Side-chain substitutions in a nanobody designed against a HicA family toxin

The starting design was a nanobody that set all three CDR loops against a type II toxin-antitoxin system HicA family toxin from Gammaproteobacteria.

Target: MNAKLDIQKTIEQLQQRKTNLCCEEVKSLLQSLGFEVRDGNRGGHKIFVHRGLPSFLSSSFNCGHGKNPEIKPAYIGKIIQVLKQYHDELEAYLEKTS

Starting design: QVQLQESGGGLVQPGGSLRLSCAASGDDFDDYNVGWYRQAPGHQRELVAVKNVVGIARYTESVKGRFTISRDNARKMVYLQMNSLKPEDTAVYYCNALDLFFSDDSGPYDNYWGQGTQVTVSS

The two are predicted to dock like this:
Amino acid sequence: MNAKLDIQKTIEQLQQRKTNLCCEEVKSLLQSLGFEVRDGNRGGHKIFVHRGLPSFLSSSFNCGHGKNPEIKPAYIGKIIQVLKQYHDELEAYLEKTS
Amino acid sequence: QVQLQESGGGLVQPGGSLRLSCAASGDDFDDYNVGWYRQAPGHQRELVAVKNVVGIARYTESVKGRFTISRDNARKMVYLQMNSLKPEDTAVYYCNALDLFFSDDSGPYDNYWGQGTQVTVSS
Repeated sequence: MNAKLDIQKTIEQLQQRKTNLCCEEVKSLLQSLGFEVRDGNRGGHKIFVHRGLPSFLSSSFNCGHGKNPEIKPAYIGKIIQVLKQYHDELEAYLEKTS
Repeated sequence: QVQLQESGGGLVQPGGSLRLSCAASGDDFDDYNVGWYRQAPGHQRELVAVKNVVGIARYTESVKGRFTISRDNARKMVYLQMNSLKPEDTAVYYCNALDLFFSDDSGPYDNYWGQGTQVTVSS
């Protein structure tokens, strides 16, 4: 597995499909990179963390209401920013676990 | 929407210990990242410690090994155990809660702050 390429592909998918991504797709993409996703106390709210990134604490997105709703583009942008900001730590983590 | 109130500050000698407490009121405390910041005269407020919703903690380098952040979600409390205190730890300490969910989906996270509690480390 090439960690750098996998991170790049995930960012590209998020950028290209920004208005067509559903919550379960985003959850699966984050989980494939080692993130943990949990429900918040408020409906539709998701919190994601990563135990292998020393500098990252947590971030979030909102799935909205209903069955597998699309995620608002602002949350996709925030997720992309996390992946870019913590890219080096994430790459190191994925290389260790592959 | 969280209200925070700190307690436990005071005057201690170098090498001493203090435990700061922060009582939170309001809903959804379990969803917040919590933390302690401090501000000394003439300086900007700086991060001391943070703890996320799953219990992962981060500390500024100058306090690692001396300070421990903890939280009790059932009682809505945040704590900072401060050991081996030094004069440079003298500051007003602020409890912080960061709501990971912003109300209009476009803005920054909402920060909530307590009023602060003075810690003075002096002989």

Residues are numbered sequentially along each chain, not by an antibody scheme. Acidic side chains in CDR1 met the target's Arg38 and Arg42, while CDR2 lay along its loop around Leu57. CDR3 crossed the target's strands at His45, Ile47 and Ser60 and reached the helix bearing Tyr75. All structures were generated by a model, and all binding effects were predicted from them, not measured.

The first mutant, p.Asp28Phe in CDR1, was level with the starting design in the prediction. Aspartate had formed a salt bridge with the target's Arg42, whereas phenylalanine rested against Asn41 and Arg42, and binder Asp31 gained a hydrogen bond to Asn41. These gains may have offset the lost charge pair. The substitution was not kept.

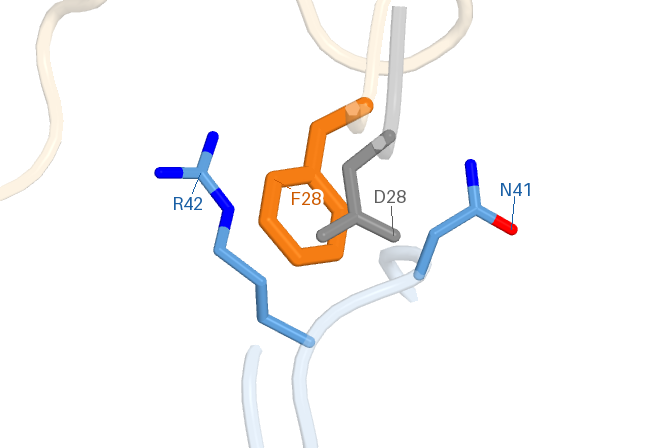
Binder p.Asp28Phe beside Asn41 and Arg42, with the old side chain gray, the new one orange and target residues blue. Each close-up shows one of several predicted models, with close polar atoms joined by dashes; only those that persist from model to model count as bonds in the text.

With p.Asp99Glu in CDR3, computed binding was essentially unchanged. The longer acid preserved the salt bridge to the target's Arg42, suggesting that either length could serve. Asp99 stayed.

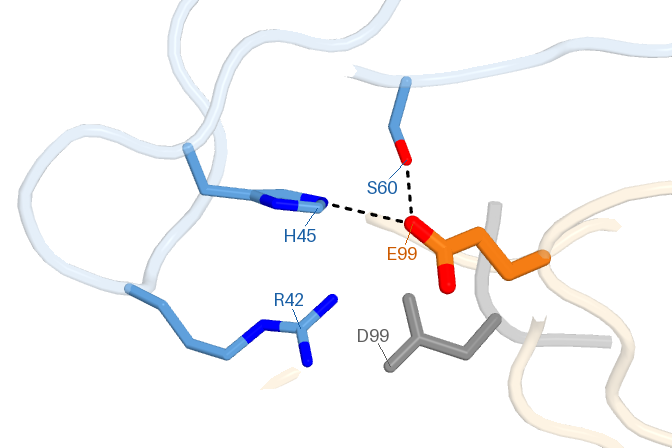
Binder p.Asp99Glu with target Arg42, His45 and Ser60, the old binder laid onto the new pose.

The CDR3 substitution p.Asp105Gly came out ahead in the prediction. It gave up a salt bridge to the target's Lys72 and a hydrogen bond to Tyr75, leaving glycine only grazing the helix. However, binder Phe102 gained a backbone hydrogen bond to Tyr75, so in this setting a more flexible loop may have settled more favorably. This became the best design so far.

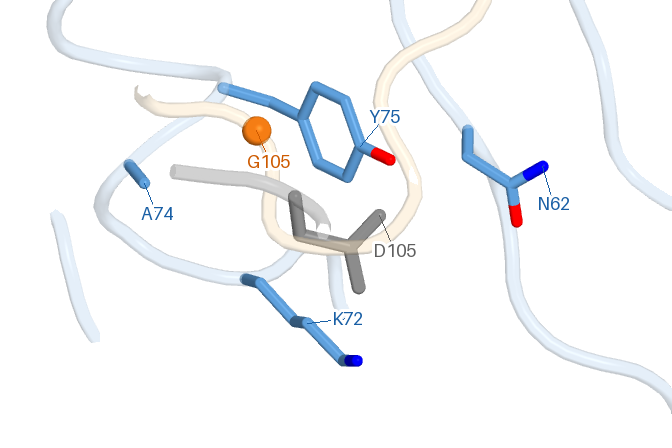
Binder p.Asp105Gly with target Asn62, Lys72, Ala74 and Tyr75.

Next door, p.Asp104Met was predicted to bind more weakly and was dropped. Aspartate had only brushed the target's Ala74 and Tyr75, and methionine found no lasting partner. Binder Tyr109 also lost its hydrogen bond to target Ser59, hinting at an indirect effect on CDR3.

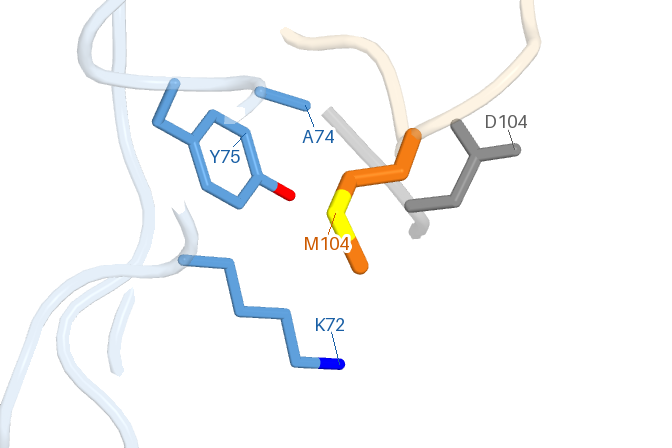
Binder p.Asp104Met with target Lys72, Ala74 and Tyr75.

The modelled interface deteriorated with p.Asp28Glu in CDR1. Glutamate still lay against the target's Arg42 but formed no salt bridge, although binder Phe101 gained packing elsewhere. Perhaps it lost the charge pair without offering the broad surface that phenylalanine had. Asp28 remained.

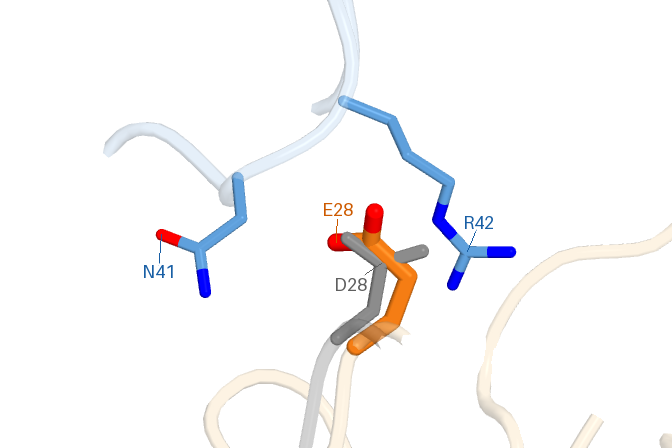
Binder p.Asp28Glu with target Asn41 and Arg42.

Computed binding fell sharply with p.Tyr109His in CDR3. Tyrosine had hydrogen-bonded to Ser59 on a target strand, while the shorter histidine made no persistent contact. That loss alone may not explain so large a drop. Tyr109 was retained.

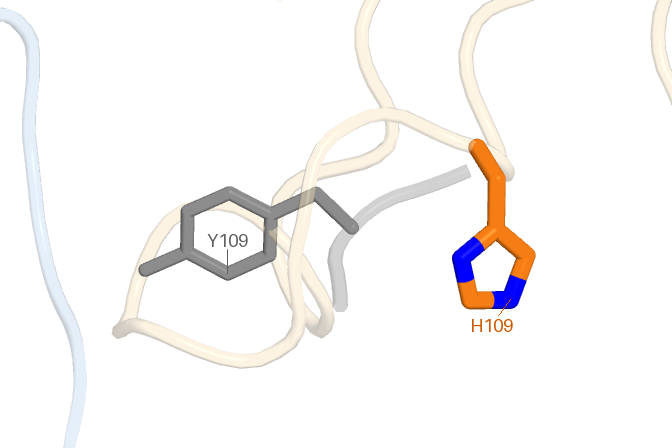
Binder p.Tyr109His, the old binder laid onto the new pose, with no target residue near enough to draw.

A mutant combining p.Asn33Asp in CDR1 and p.Phe101Tyr in CDR3 was superior by the score. Asp33 kept the contact with target Leu57 and the hydrogen bond to Ser58, and Tyr101 kept a ring against Arg42 and His45. Binder Asn52 gained a hydrogen bond to Ser58, possibly firming up that polar patch. Neither substitution could be credited alone, and both entered the best design so far.

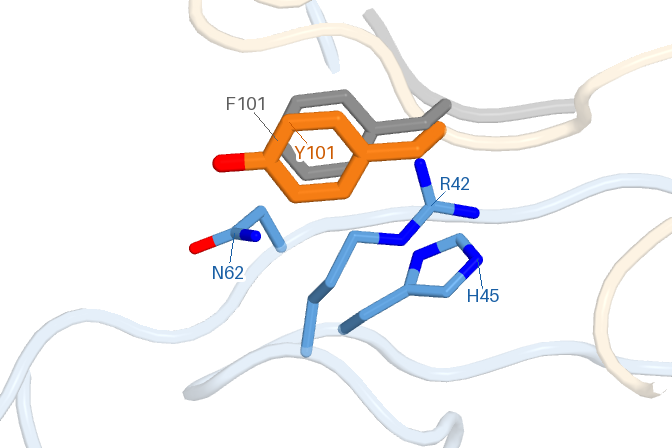
Binder p.Phe101Tyr with target Arg42, His45 and Asn62.

In CDR2, p.Arg58Lys made no appreciable difference to the prediction. Arginine had hydrogen-bonded to the backbone of target Leu53, Pro54 and Phe56. Lysine lost the Phe56 bond but held the others and leaned on Leu57. Either long, positive donor seemed to suit this loop's backbone oxygens, and Arg58 stayed.

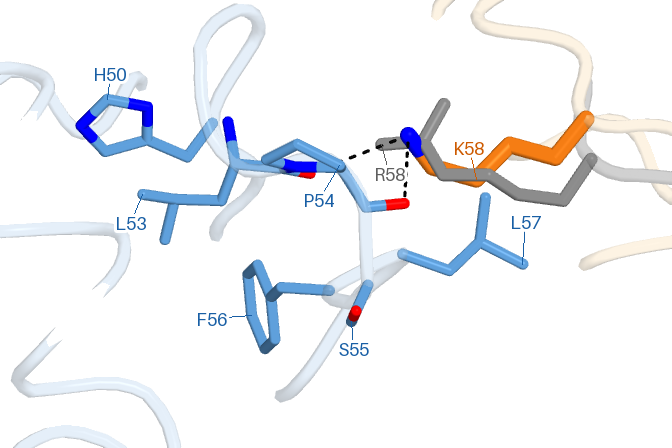
Binder p.Arg58Lys beside target His50 and the loop from Leu53 to Leu57.

Together, p.Asp31Ile in CDR1 and p.Asn52Val in CDR2 came out far behind in the prediction. Asp31 had made salt bridges with the target's Arg38 and Arg42, and Asn52 had hydrogen-bonded to Ser58 and the Leu57 backbone. Hydrocarbon side chains can supply neither interaction, a plausible cause, but the mutant could not be placed reliably enough to read its contacts. It was discarded.

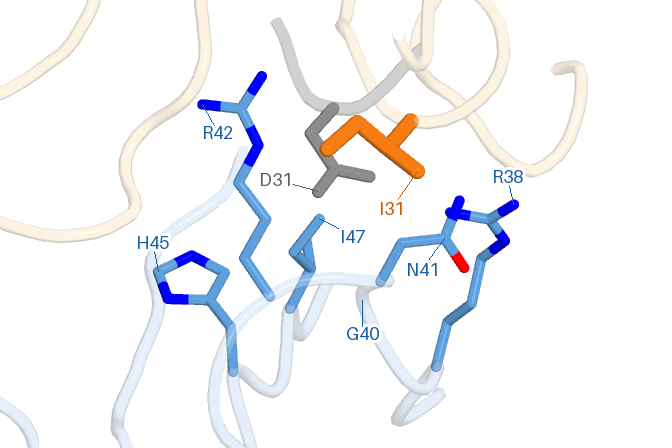
Binder p.Asp31Ile with target residues including Arg38, Asn41 and Arg42.

The pair p.Asn52Met in CDR2 and p.Asp104Tyr in CDR3 was predicted to bind much more weakly. Methionine still touched target Leu57 but lacked asparagine's hydrogen bonds, and Tyr104 merely skimmed Tyr75. Binder Asp28 also lost its salt bridge to Arg42. The missing polar bonds probably contributed, though the blame could not be divided. Neither was kept.

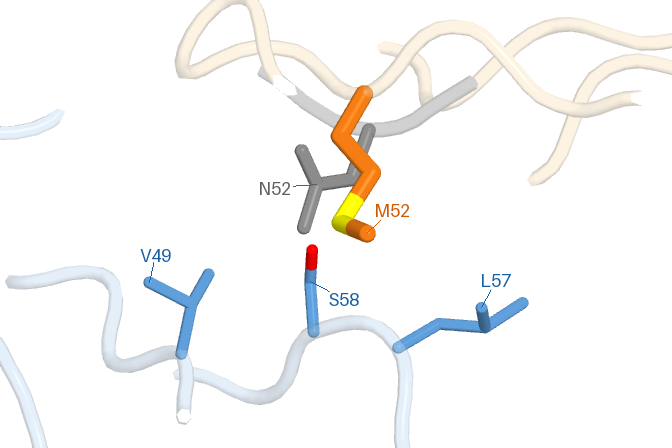
Binder p.Asn52Met with target Val49, Leu57 and Ser58.

Tried again, p.Asp28Phe tied with the best design so far in the prediction. It once more traded the salt bridge for contact with target Asn41 and Arg42, while the backbone of binder Asp104 and Gly105 gained hydrogen bonds to Tyr75. The charge pair appeared replaceable, but Asp28 stayed.

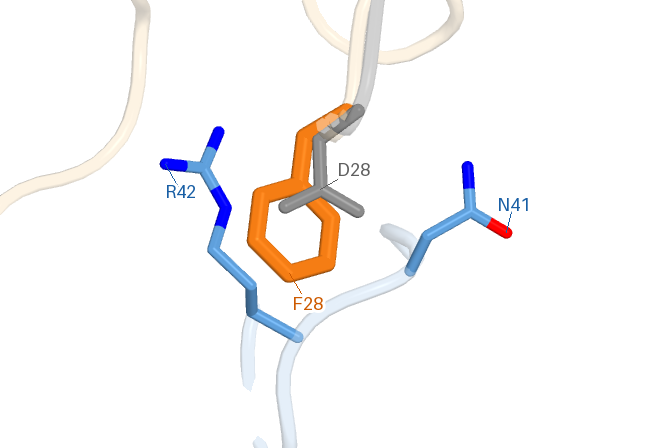
Binder p.Asp28Phe with target Asn41 and Arg42.

Computed binding held steady with p.Asp30Glu in CDR1. Aspartate had hardly reached the target's Arg38 and Asn41, whereas the longer glutamate lay against Asn41 and hydrogen-bonded to it. The added contact brought no clear benefit, and the mutant was set aside.

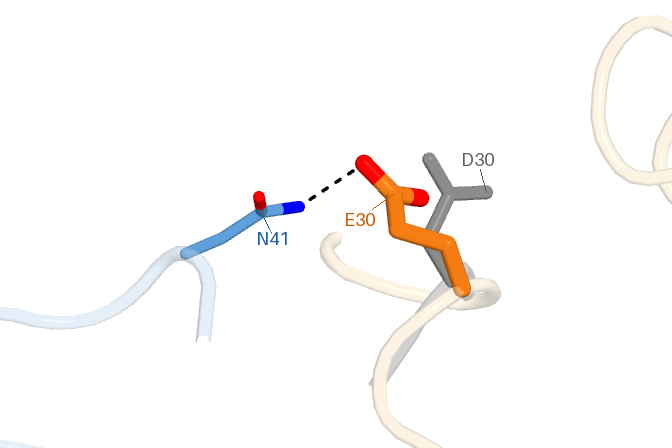
Binder p.Asp30Glu with target Asn41.

The modelled interface deteriorated severely when p.Asp30Ile was combined with p.Asp31Arg in CDR1. Ile30 had no stable partner, and Arg31 engaged only target Gly40, forfeiting the salt bridges to Arg38 and Arg42. A positive charge beside those arginines was probably unfavorable, although it was not tested alone. The pair was rejected.

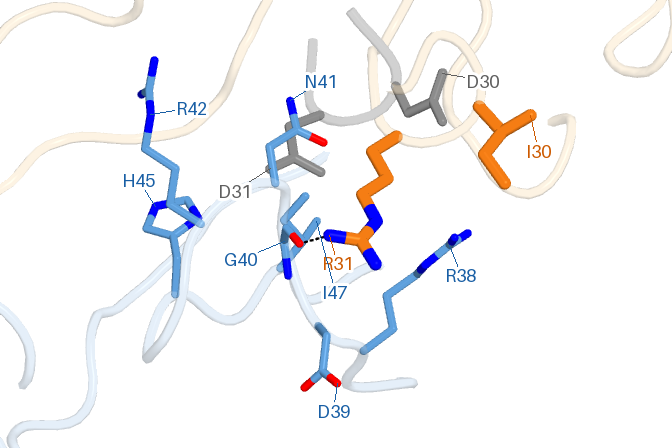
Binder p.Asp30Ile and p.Asp31Arg with target residues including Arg38, Gly40 and Arg42.

In CDR3, p.Asp104Leu with p.Tyr109Gly left computed binding about where it was. Leucine settled against target Lys72 and Ala74, which aspartate had scarcely reached, while glycine lost tyrosine's hydrogen bonds to Ser59 and Ser60. A gain may have balanced a loss, but Tyr109 was evidently not indispensable, so the histidine result reflected more than a missing bond. Neither substitution was adopted.

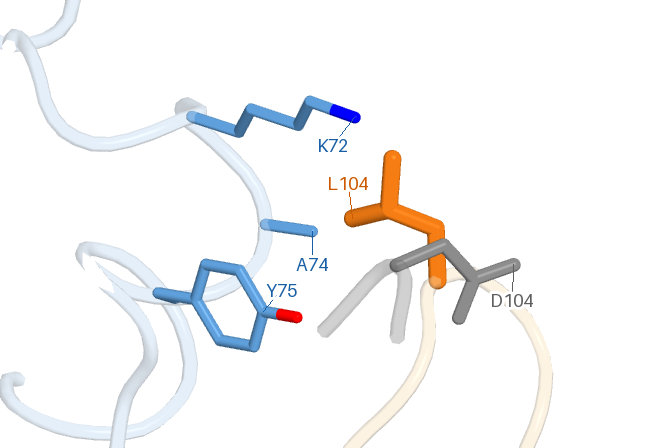
Binder p.Asp104Leu with target Lys72, Ala74 and Tyr75.

Computed binding went up when p.Asp30Glu in CDR1 was joined by p.Phe102Leu in CDR3. Glu30 again engaged target Asn41 and added a backbone hydrogen bond to Arg38. Leu102 preserved the backbone bond to Tyr75 and nestled against Lys78, while binder Tyr101 gained a hydrogen bond to Asn62. Since Glu30 alone had been neutral, leucine probably made the difference, at least in its company, perhaps by fitting the helix better. Both were carried forward.

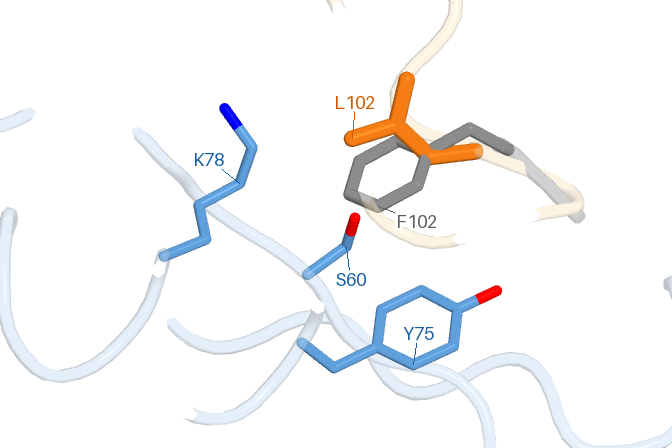
Binder p.Phe102Leu with target Ser60, Tyr75 and Lys78.

The reversion p.Gly105Asp in CDR3 was predicted to bind more tightly and became the best design so far. Glycine had offered a backbone hydrogen bond to target Tyr75. Aspartate restored the Lys72 salt bridge and hydrogen-bonded to Tyr75 and Asn62, while binder Leu102 exchanged its Lys78 contact for a backbone bond to Asn62. Removing this aspartate had helped earlier, so its value apparently depended on context, possibly the intervening changes at binder positions 101 and 102.

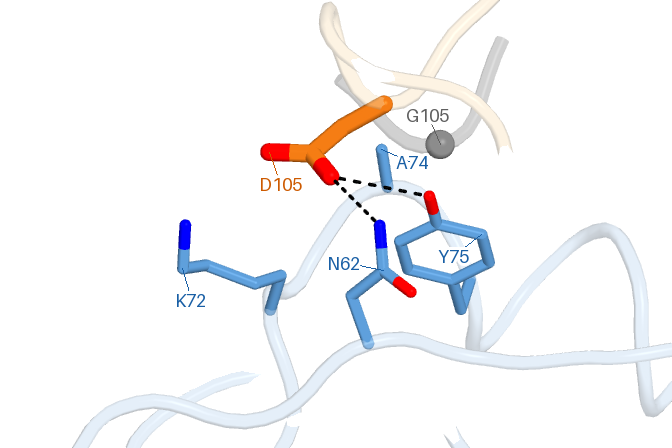
Binder p.Gly105Asp with target Asn62, Lys72, Ala74 and Tyr75.

The CDR3 pair p.Leu100Glu and p.Asp105Ser was far inferior by the score and was not kept. Glu100 made backbone hydrogen bonds to target Ser60 and Lys78 but lost leucine's packing against Ile47 and Ser58. Ser105 held none of aspartate's contacts. Placing a charge by a hydrophobic side chain and losing the Lys72 salt bridge could both have hurt.

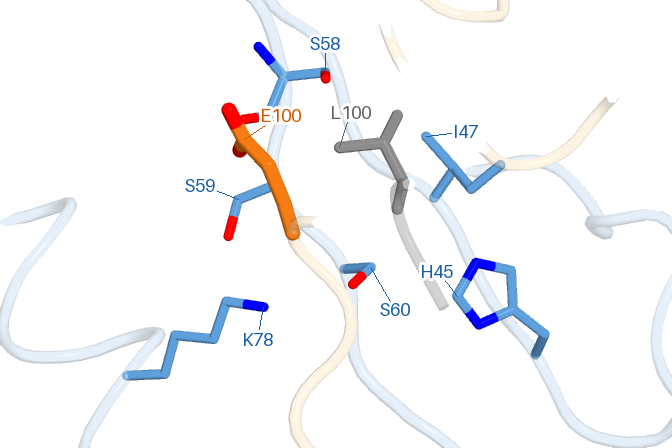
Binder p.Leu100Glu with target residues including Ile47, Ser58, Ser60 and Lys78.

The best design overall carried p.Asp30Glu, p.Asn33Asp, p.Phe101Tyr and p.Phe102Leu, with Asp105 restored. It came out far ahead of the starting design in the prediction, with a confidently modelled interface.

Final design: QVQLQESGGGLVQPGGSLRLSCAASGDDFEDYDVGWYRQAPGHQRELVAVKNVVGIARYTESVKGRFTISRDNARKMVYLQMNSLKPEDTAVYYCNALDLYLSDDSGPYDNYWGQGTQVTVSS

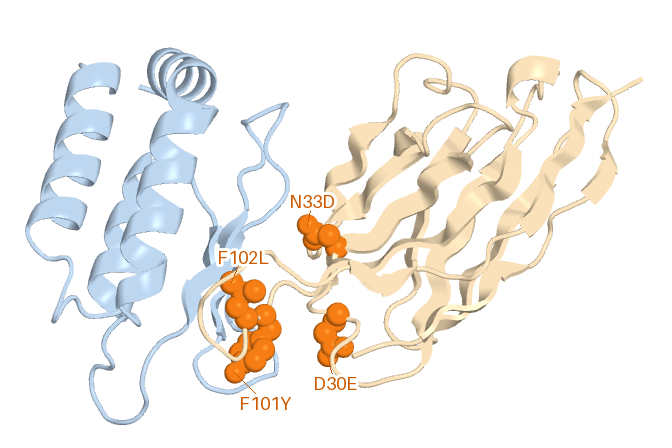
The whole final complex, with the target pale blue, the binder pale orange and side chains that differ from the start as orange spheres.

For this target, the predictions favored acidic binder residues facing Arg38 and Arg42: aspartate at position 31 and either acid at 99. Position 28 accepted aspartate or phenylalanine, but glutamate fared worse. Around the target's Leu57 and Ser58, they favored the small hydrogen-bonding Asp33 and Asn52, with arginine or lysine at binder position 58 addressing the loop backbone.

In CDR3, the favored arrangement had Leu100 against target Ile47, an aromatic ring at 101 against Arg42 and His45, and Leu102 by the helix, accompanied by Glu30 in CDR1. In that setting, Asp105 was preferred opposite target Lys72 and Tyr75. The predictions argued against methionine at binder position 104 and histidine at 109. On the evidence of paired substitutions only, they also discouraged hydrophobic or positive residues at 31, hydrophobic residues at 52, and glutamate at 100 with serine at 105.